# Nanobody substitutions at a helical site on a bacterial deaminase-reductase domain protein

The target is a bacterial protein containing a bifunctional deaminase-reductase C-terminal domain. Its site is largely helical and mixes hydrophobic, polar and charged side chains.

Target sequence: MKVILSMAISVNGIIATKEGSEDFLPHGNWIQFVKLVNKVGCFIWGRKTYEAVIRWEGDYLNDLKDAKKIIISHADLELKEGFTLAHSPEEALGKLENEGFKEVILTGGSTNNSEFAKRGLIDEVIFDINSVVIGEGIPVFAPANFEMKLKLVSMEKIDDNIQELRYKVLK

Starting nanobody: DVQLVESGGGLVQPGGSLRLSCAASESPVSSYILAWYRQGPGEQRELVAVILISGDIDYADSVKGRFTISRDNAKNMVYLLMSNLRPEDTAVYYCNRFNGEPWGQGTQVTVSS

Modelled complex:
Amino acid sequence: MKVILSMAISVNGIIATKEGSEDFLPHGNWIQFVKLVNKVGCFIWGRKTYEAVIRWEGDYLNDLKDAKKIIISHADLELKEGFTLAHSPEEALGKLENEGFKEVILTGGSTNNSEFAKRGLIDEVIFDINSVVIGEGIPVFAPANFEMKLKLVSMEKIDDNIQELRYKVLK
Amino acid sequence: DVQLVESGGGLVQPGGSLRLSCAASESPVSSYILAWYRQGPGEQRELVAVILISGDIDYADSVKGRFTISRDNAKNMVYLLMSNLRPEDTAVYYCNRFNGEPWGQGTQVTVSS
């Protein structure tokens, strides 16, 4: 099972302000996520990411309607129709493997990213780097004891405000 | 599944404008992520524009500021308005679901004096 971490970040690796705001991230980040997820067919969010996105007004969840949607939470939750609960990274990947998926997009949040990293489960990393520096905020990886060595695979200028870096994780 | 048919291609002078149409049947255009692609002579097919179900729109860098994708739910149509056309825009243009198959016949656009 190939795990691709895909995150929109500031230049200094921040995914949200301390208050949890992602307002510094333009709509282009959502479009890139949707394109990637519709190509791969499935994604994983942590509980906080799920709770934030379901509060959005508009048809944003419909952009993802055909994708397999896994939410990781320690607690049992009632989820909106179309979402599947898992209690761990291993359970999430097991469910996806049982359905025949070969790849999955992991897209936060900070704690969930670090749980996958600690387990050595991340195979590729995609950073969409936005032209902003956030002095204090939530890092892309919550502090934890791990090291991931990366090999740069490609660099692409998406627009004037977004650069995309792709890495392979060296195991 | 949605069925899509492209039309509106033709011969146009450099700097000219042309509107391509994509007529949908069997399903509403509002239920799909829809895109325009093009394939020039000897080239691979490339994404030109995409419109999400949410209404968000993205363009290839080569056409930004010159092309406009739009959707008319009442007429069940998707359009590509092409302005300030260049010889490099010469291609067969296709309308499809994003990453969808099969491909239609497309519509030929030729930009030449």

All structures are computed, and every binding outcome is a prediction drawn from them, not a measurement. Numbering is sequential along each chain rather than by an antibody scheme.

The site includes target residues His27 to Asn38 on one side and Asp59 to Lys65 on the other. Each variant is built on and compared with the best design so far, the incumbent. Substitutions are always in the binder, and the residues contacted belong to the target.

## CDR3 and CDR2 against the helical face

The first variant has proline in place of Phe98, which packs against target Lys35 and Asn38. Our model suggests that this greatly hinders recognition of the target. Pro98 keeps no steady contact, although binder Asn99 gains a hydrogen bond to the Asn38 backbone. Proline's rigid backbone may distort CDR3.

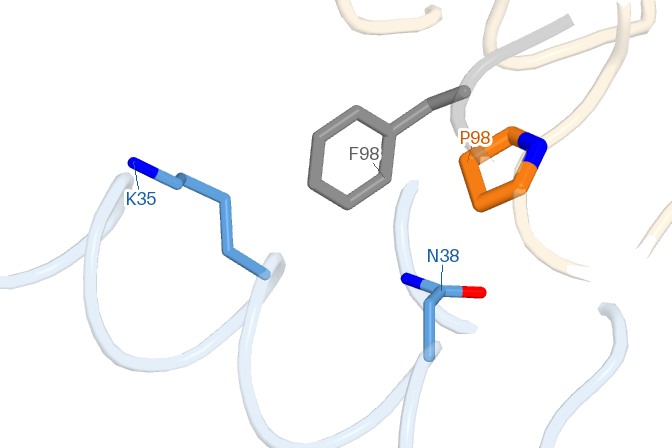
Proline in place of Phe98 near target Lys35 and Asn38, with the old side chain gray, the new one orange and target residues blue. Only one of the repeated predictions is pictured each time, with dashes for its possible hydrogen bonds; the discussion ignores those that don't recur across predictions.

Asp56 hydrogen-bonds to target His27 and rests against Ile31. Leucine in its place: a better predicted binder, and the new incumbent. Leu56 packs against His27, Trp30, Ile31 and Tyr60, a largely aromatic and aliphatic patch that probably favors a hydrocarbon over a carboxylate.

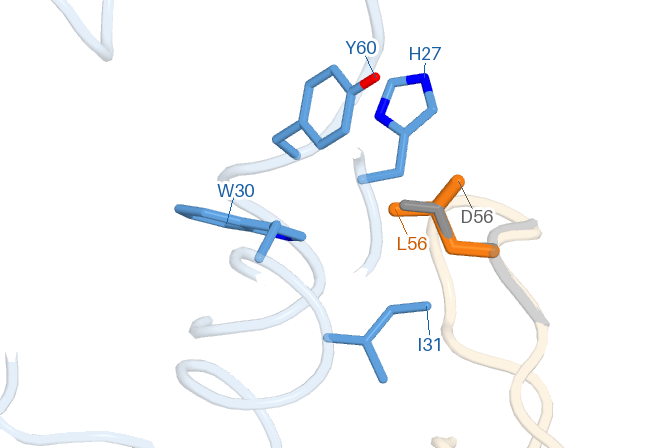
Leucine in place of Asp56, with target His27, Trp30, Ile31 and Tyr60.

Next come tryptophan in place of Leu52, which touches target Ile31, Val34 and Asp63, and alanine in place of Ser54, which hydrogen-bonds to Asp63. Predicted binding moves sharply downward. No reliable complex emerges. Crowding by the indole or loss of the hydroxyl could each be responsible.

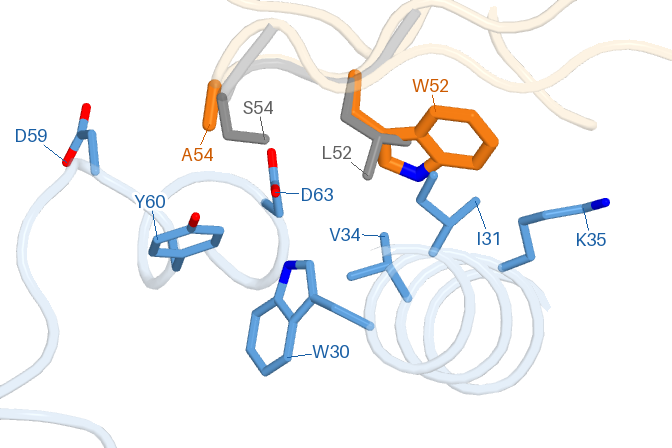
Tryptophan in place of Leu52 and alanine in place of Ser54, overlaid on the earlier pose, with target Ile31, Val34, Tyr60 and Asp63.

Arginine in place of Leu52 is paired with threonine in place of Leu56, changing two side chains that meet target Ile31. For this variant, the modeled interface binds far worse. Its placement is uncertain, plausibly because both substitutions bring polar groups to a hydrophobic surface.

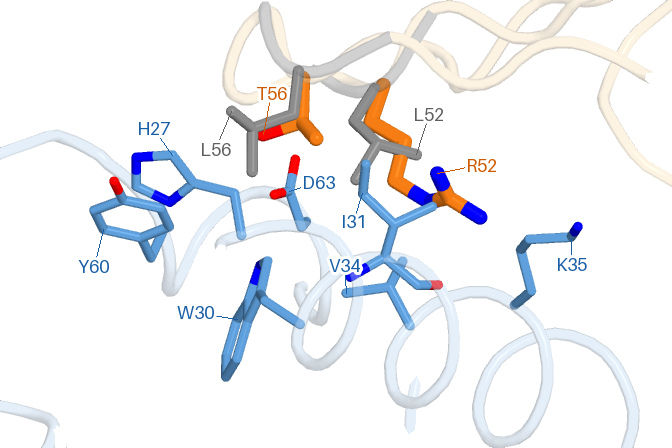
Arginine in place of Leu52 and threonine in place of Leu56, overlaid on the earlier pose, with target Trp30, Ile31, Val34 and Tyr60.

## The loops around target Asn38 and Asp63

Binder Ile33 only grazes target Val34, Asn38 and Asp63. Our model suggests that threonine in its place hinders recognition. Thr33 no longer reaches Val34, and binder Leu56 loses Trp30, so the smaller, polar residue may let the interface shift.

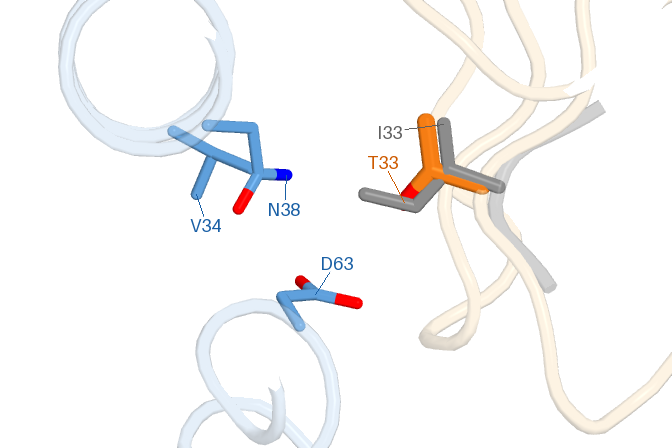
Threonine in place of Ile33, with target Val34, Asn38 and Asp63.

Ile53 packs against target Asn62 and Lys65 and makes a backbone hydrogen bond to Asp63, while Leu56 covers the Trp30 patch. Serine in place of Ile53 with phenylalanine in place of Leu56: a worse predicted binder. Ser53 adds hydrogen bonds to Asn62 and Asp63 but loses Lys65, and Phe56 keeps leucine's partners. Lost packing or ring bulk may outweigh the added bonds.

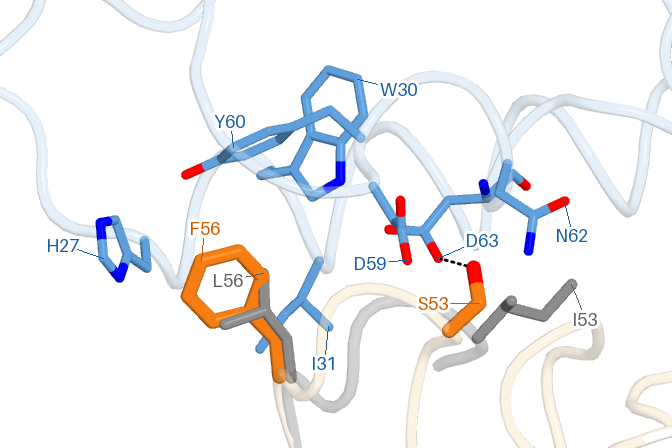
Serine in place of Ile53 and phenylalanine in place of Leu56, with target Trp30, Tyr60, Asn62 and Asp63.

Another variant has asparagine in place of Ser54, a hydrogen-bond partner of target Asp63, and aspartate in place of Phe98, which now rests on Lys35. Predicted binding moves steeply downward. Asn54 retains the bonds and packs against Asp59 and Asp63, while Asp98 merely brushes Asn38. The larger amide or the new charge may fit poorly, but their effects cannot be separated.

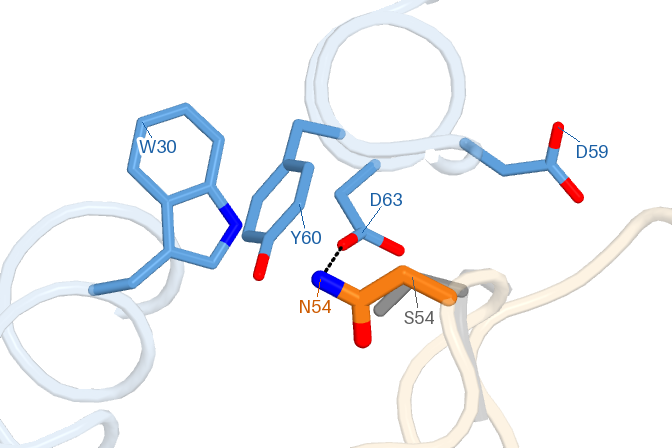
Asparagine in place of Ser54, with target Trp30, Asp59, Tyr60 and Asp63.

Threonine in place of Ser31, whose backbone hydrogen-bonds to target Lys65, is combined with leucine in place of Phe98, the Lys35 contact. The modeled interface binds better, and both substitutions enter the incumbent. Thr31 keeps the backbone bond, Leu98 only skims Asn38, and binder Ile33 settles against Asp63. These contacts do not clearly explain the gain.

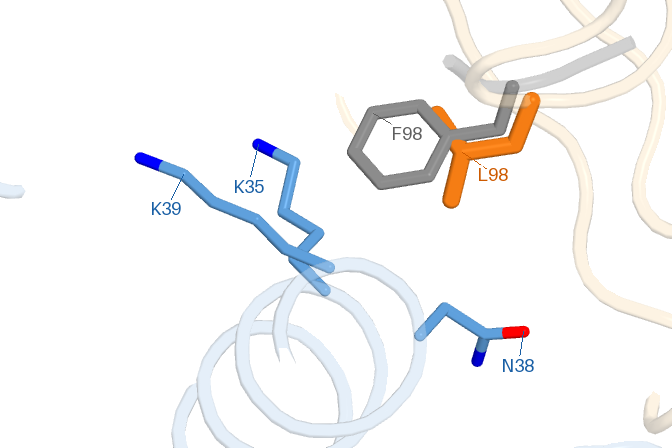
Leucine in place of Phe98, with target Lys35, Asn38 and Lys39.

## CDR2 beside target Val34 and Asp63

Arginine in place of Leu52, which contacts target Ile31, Val34 and Asp63, is now tested alone. Our model suggests that it severely hinders recognition. The nanobody has no dependable pose. Although Asp63 offers an opposite charge, a long cation probably fits badly against the two aliphatic residues.

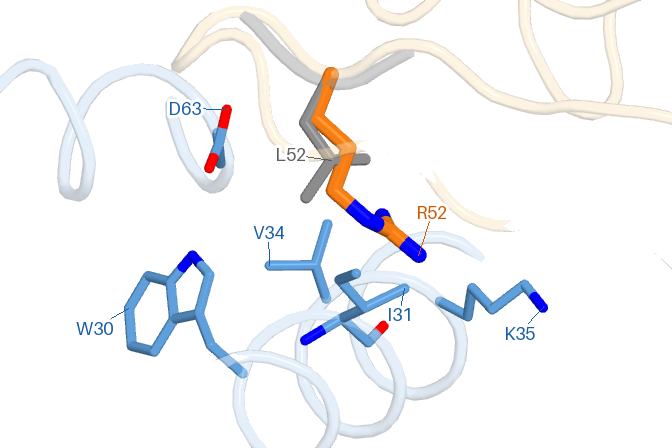
Arginine in place of Leu52, overlaid on the earlier pose, with target Ile31, Val34 and Asp63.

Ser54 touches target Tyr60 and hydrogen-bonds to Asp63 through both backbone and side chain. Lysine in its place: a far worse predicted binder. Lys54 keeps Tyr60 and the backbone bond, but loses the side-chain bond and forms no salt bridge. It may be too long to engage so close a carboxylate.

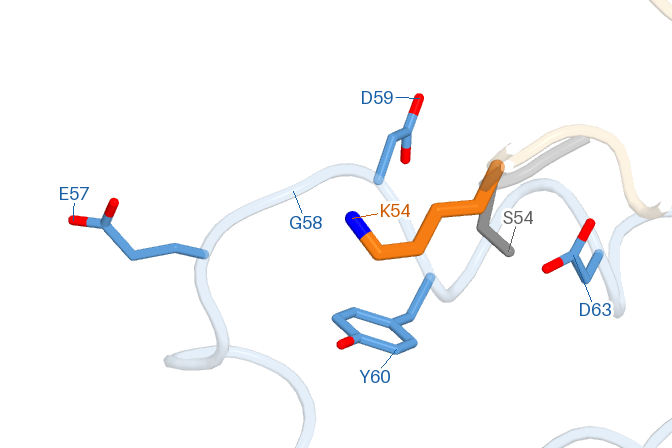
Lysine in place of Ser54, with target Asp59, Tyr60 and Asp63.

With aspartate in place of the same Ser54, the hydroxyl that bonds to target Asp63 becomes a carboxylate. Predicted binding moves downward. Asp54 hydrogen-bonds to Trp30 and packs against Asp59, Tyr60 and Asp63, but repulsion from Asp63 and loss of the side-chain bond to it probably cost more.

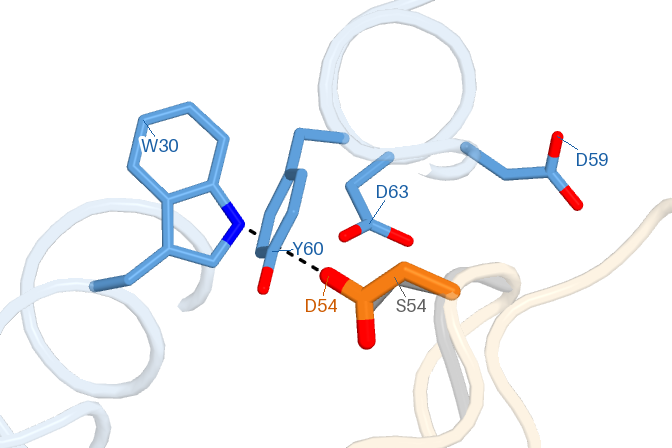
Aspartate in place of Ser54, with target Trp30, Asp59, Tyr60 and Asp63.

## CDR1 and the adjoining CDR2 contacts

Valine in place of Ile33 accompanies arginine in place of Ser54, altering two residues that contact target Asp63. The modeled interface binds far worse. No trustworthy pose is found. The lysine result makes the long arginine a suspect, although valine may contribute.

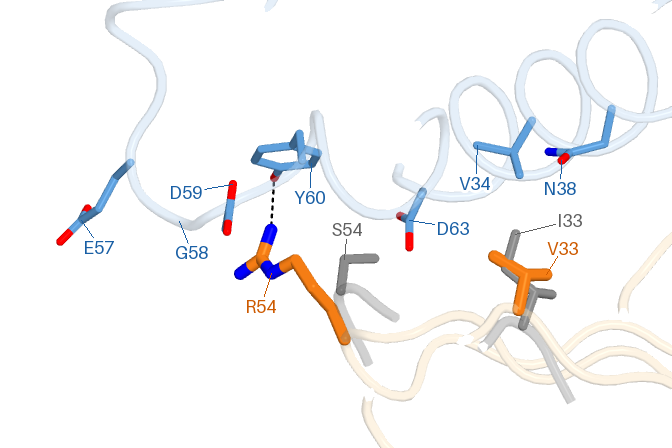
Valine in place of Ile33 and arginine in place of Ser54, with target Val34, Asn38, Tyr60 and Asp63.

The next variant has tyrosine in place of Ile33, which rests on target Asp63, and alanine in place of Asp58, which touches Ile31 and forms a salt bridge with Lys35. Our model suggests that the pair strongly hinders recognition. The complex cannot be placed reliably. Ring bulk, the missing charge or both could be the cause.

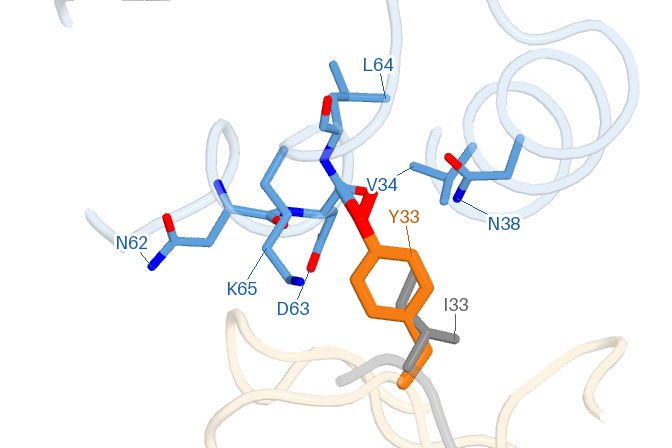
Tyrosine in place of Ile33, with target Val34, Asn38, Asp63 and Lys65.

In the incumbent, Leu56 packs against target His27, Trp30 and Ile31. Serine in its place: a worse predicted binder. Ser56 reaches only Ile31, which supports the inference that this patch favors hydrophobic coverage.

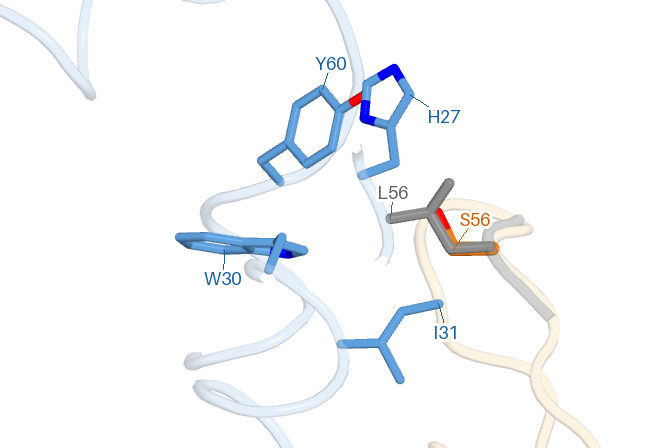
Serine in place of Leu56, with target His27, Trp30, Ile31 and Tyr60.

Asparagine in place of Thr31, whose backbone bonds to target Lys65, comes with leucine in place of Ile33, which packs only against Asp63. Predicted binding moves upward, and the variant becomes the incumbent. Asn31 preserves the backbone bond, and Leu33 spans Val34, Asn38 and Asp63. Binder Leu98 now packs against Asn38, and binder Asn99 hydrogen-bonds to it. Leucine's more distant branch point may improve the fit, although neither substitution is tested alone.

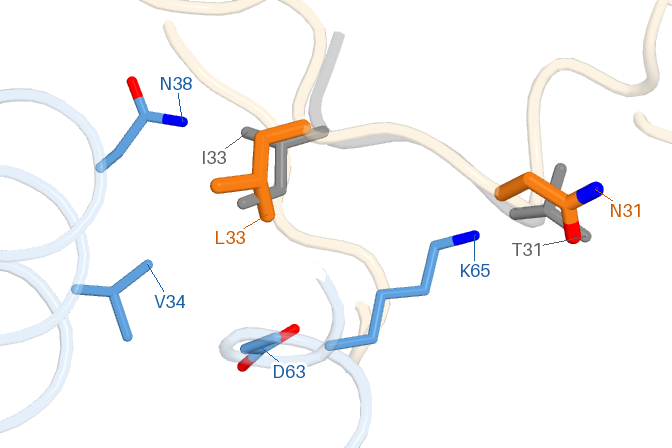
Asparagine in place of Thr31 and leucine in place of Ile33, with target Val34, Asn38, Asp63 and Lys65.

Phenylalanine in place of Leu33 enlarges the side chain lying against target Val34, Asn38 and Asp63. The modeled interface binds far worse. Phe33 keeps all three partners, but binder Leu98 loses Lys35 and Asn38, suggesting that the ring displaces CDR3.

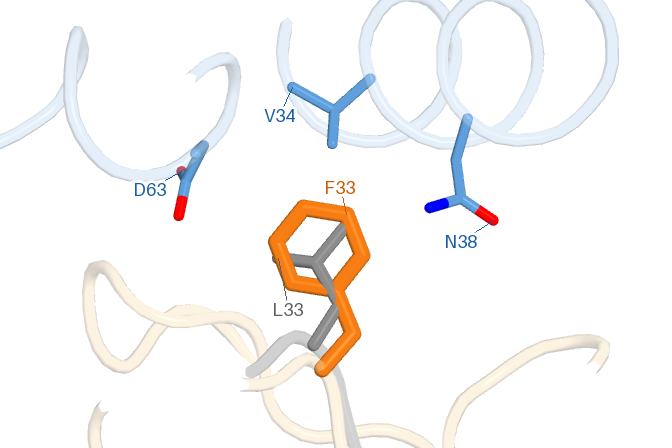
Phenylalanine in place of Leu33, with target Val34, Asn38 and Asp63.

Isoleucine is placed at two binder positions, in place of Asn31, whose backbone bonds to target Lys65, and of Leu33, which touches Val34, Asn38 and Asp63. Our model suggests that this hinders recognition. The backbone bond survives, but Ile33 contacts only Asp63, and binder Asn99 loses its bond to Asn38. This again points to shape at position 33, without excluding an effect at 31.

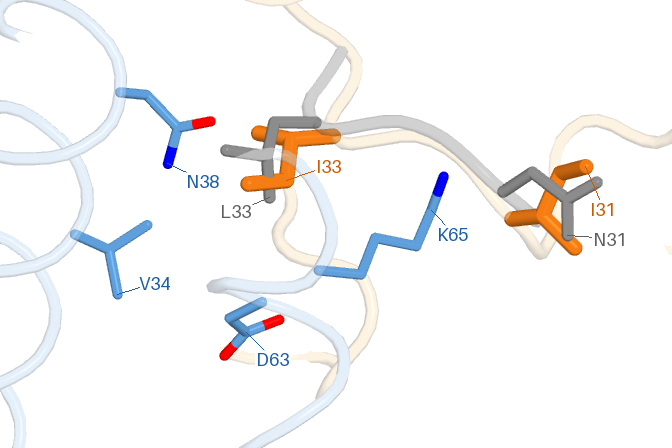
Isoleucine in place of both Asn31 and Leu33, with target Val34, Asn38, Asp63 and Lys65.

## The complete interface

The best design has asparagine in place of Ser31 and leucine in place of Ile33, Asp56 and Phe98. It is predicted to bind far better than the starting nanobody, and its interface is modeled with confidence.

Final nanobody: DVQLVESGGGLVQPGGSLRLSCAASESPVSNYLLAWYRQGPGEQRELVAVILISGLIDYADSVKGRFTISRDNAKNMVYLLMSNLRPEDTAVYYCNRLNGEPWGQGTQVTVSS

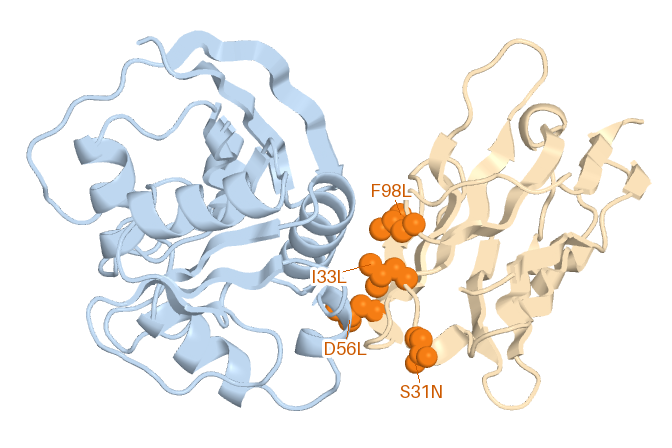
The final complex, with the target pale blue, the binder pale orange and side chains that differ from the start as orange spheres.

The predictions favor medium-sized aliphatic side chains against the target's helical face: binder Leu56 on His27, Trp30, Ile31 and Tyr60, Leu52 on Ile31 and Val34, Leu33 between Val34, Asn38 and Asp63, and Leu98 on Lys35 and Asn38.

Polar contacts complete the interface. Target Asp63 appears to prefer a small hydroxyl at binder position 54 and also bonds to the backbones of Ile53 and Ser54. Binder Asp58 pairs with Lys35, although its contribution is not isolated, and binder Asn99 bonds to Asn38. Binder position 31 holds Lys65 through its backbone with every side chain tried.

The predictions disfavor arginine at binder position 52, either charge at 54, small polar residues at 56, threonine or phenylalanine at 33, and proline at 98. Added bulk or extra hydrogen bonds do not by themselves improve predicted binding at this site.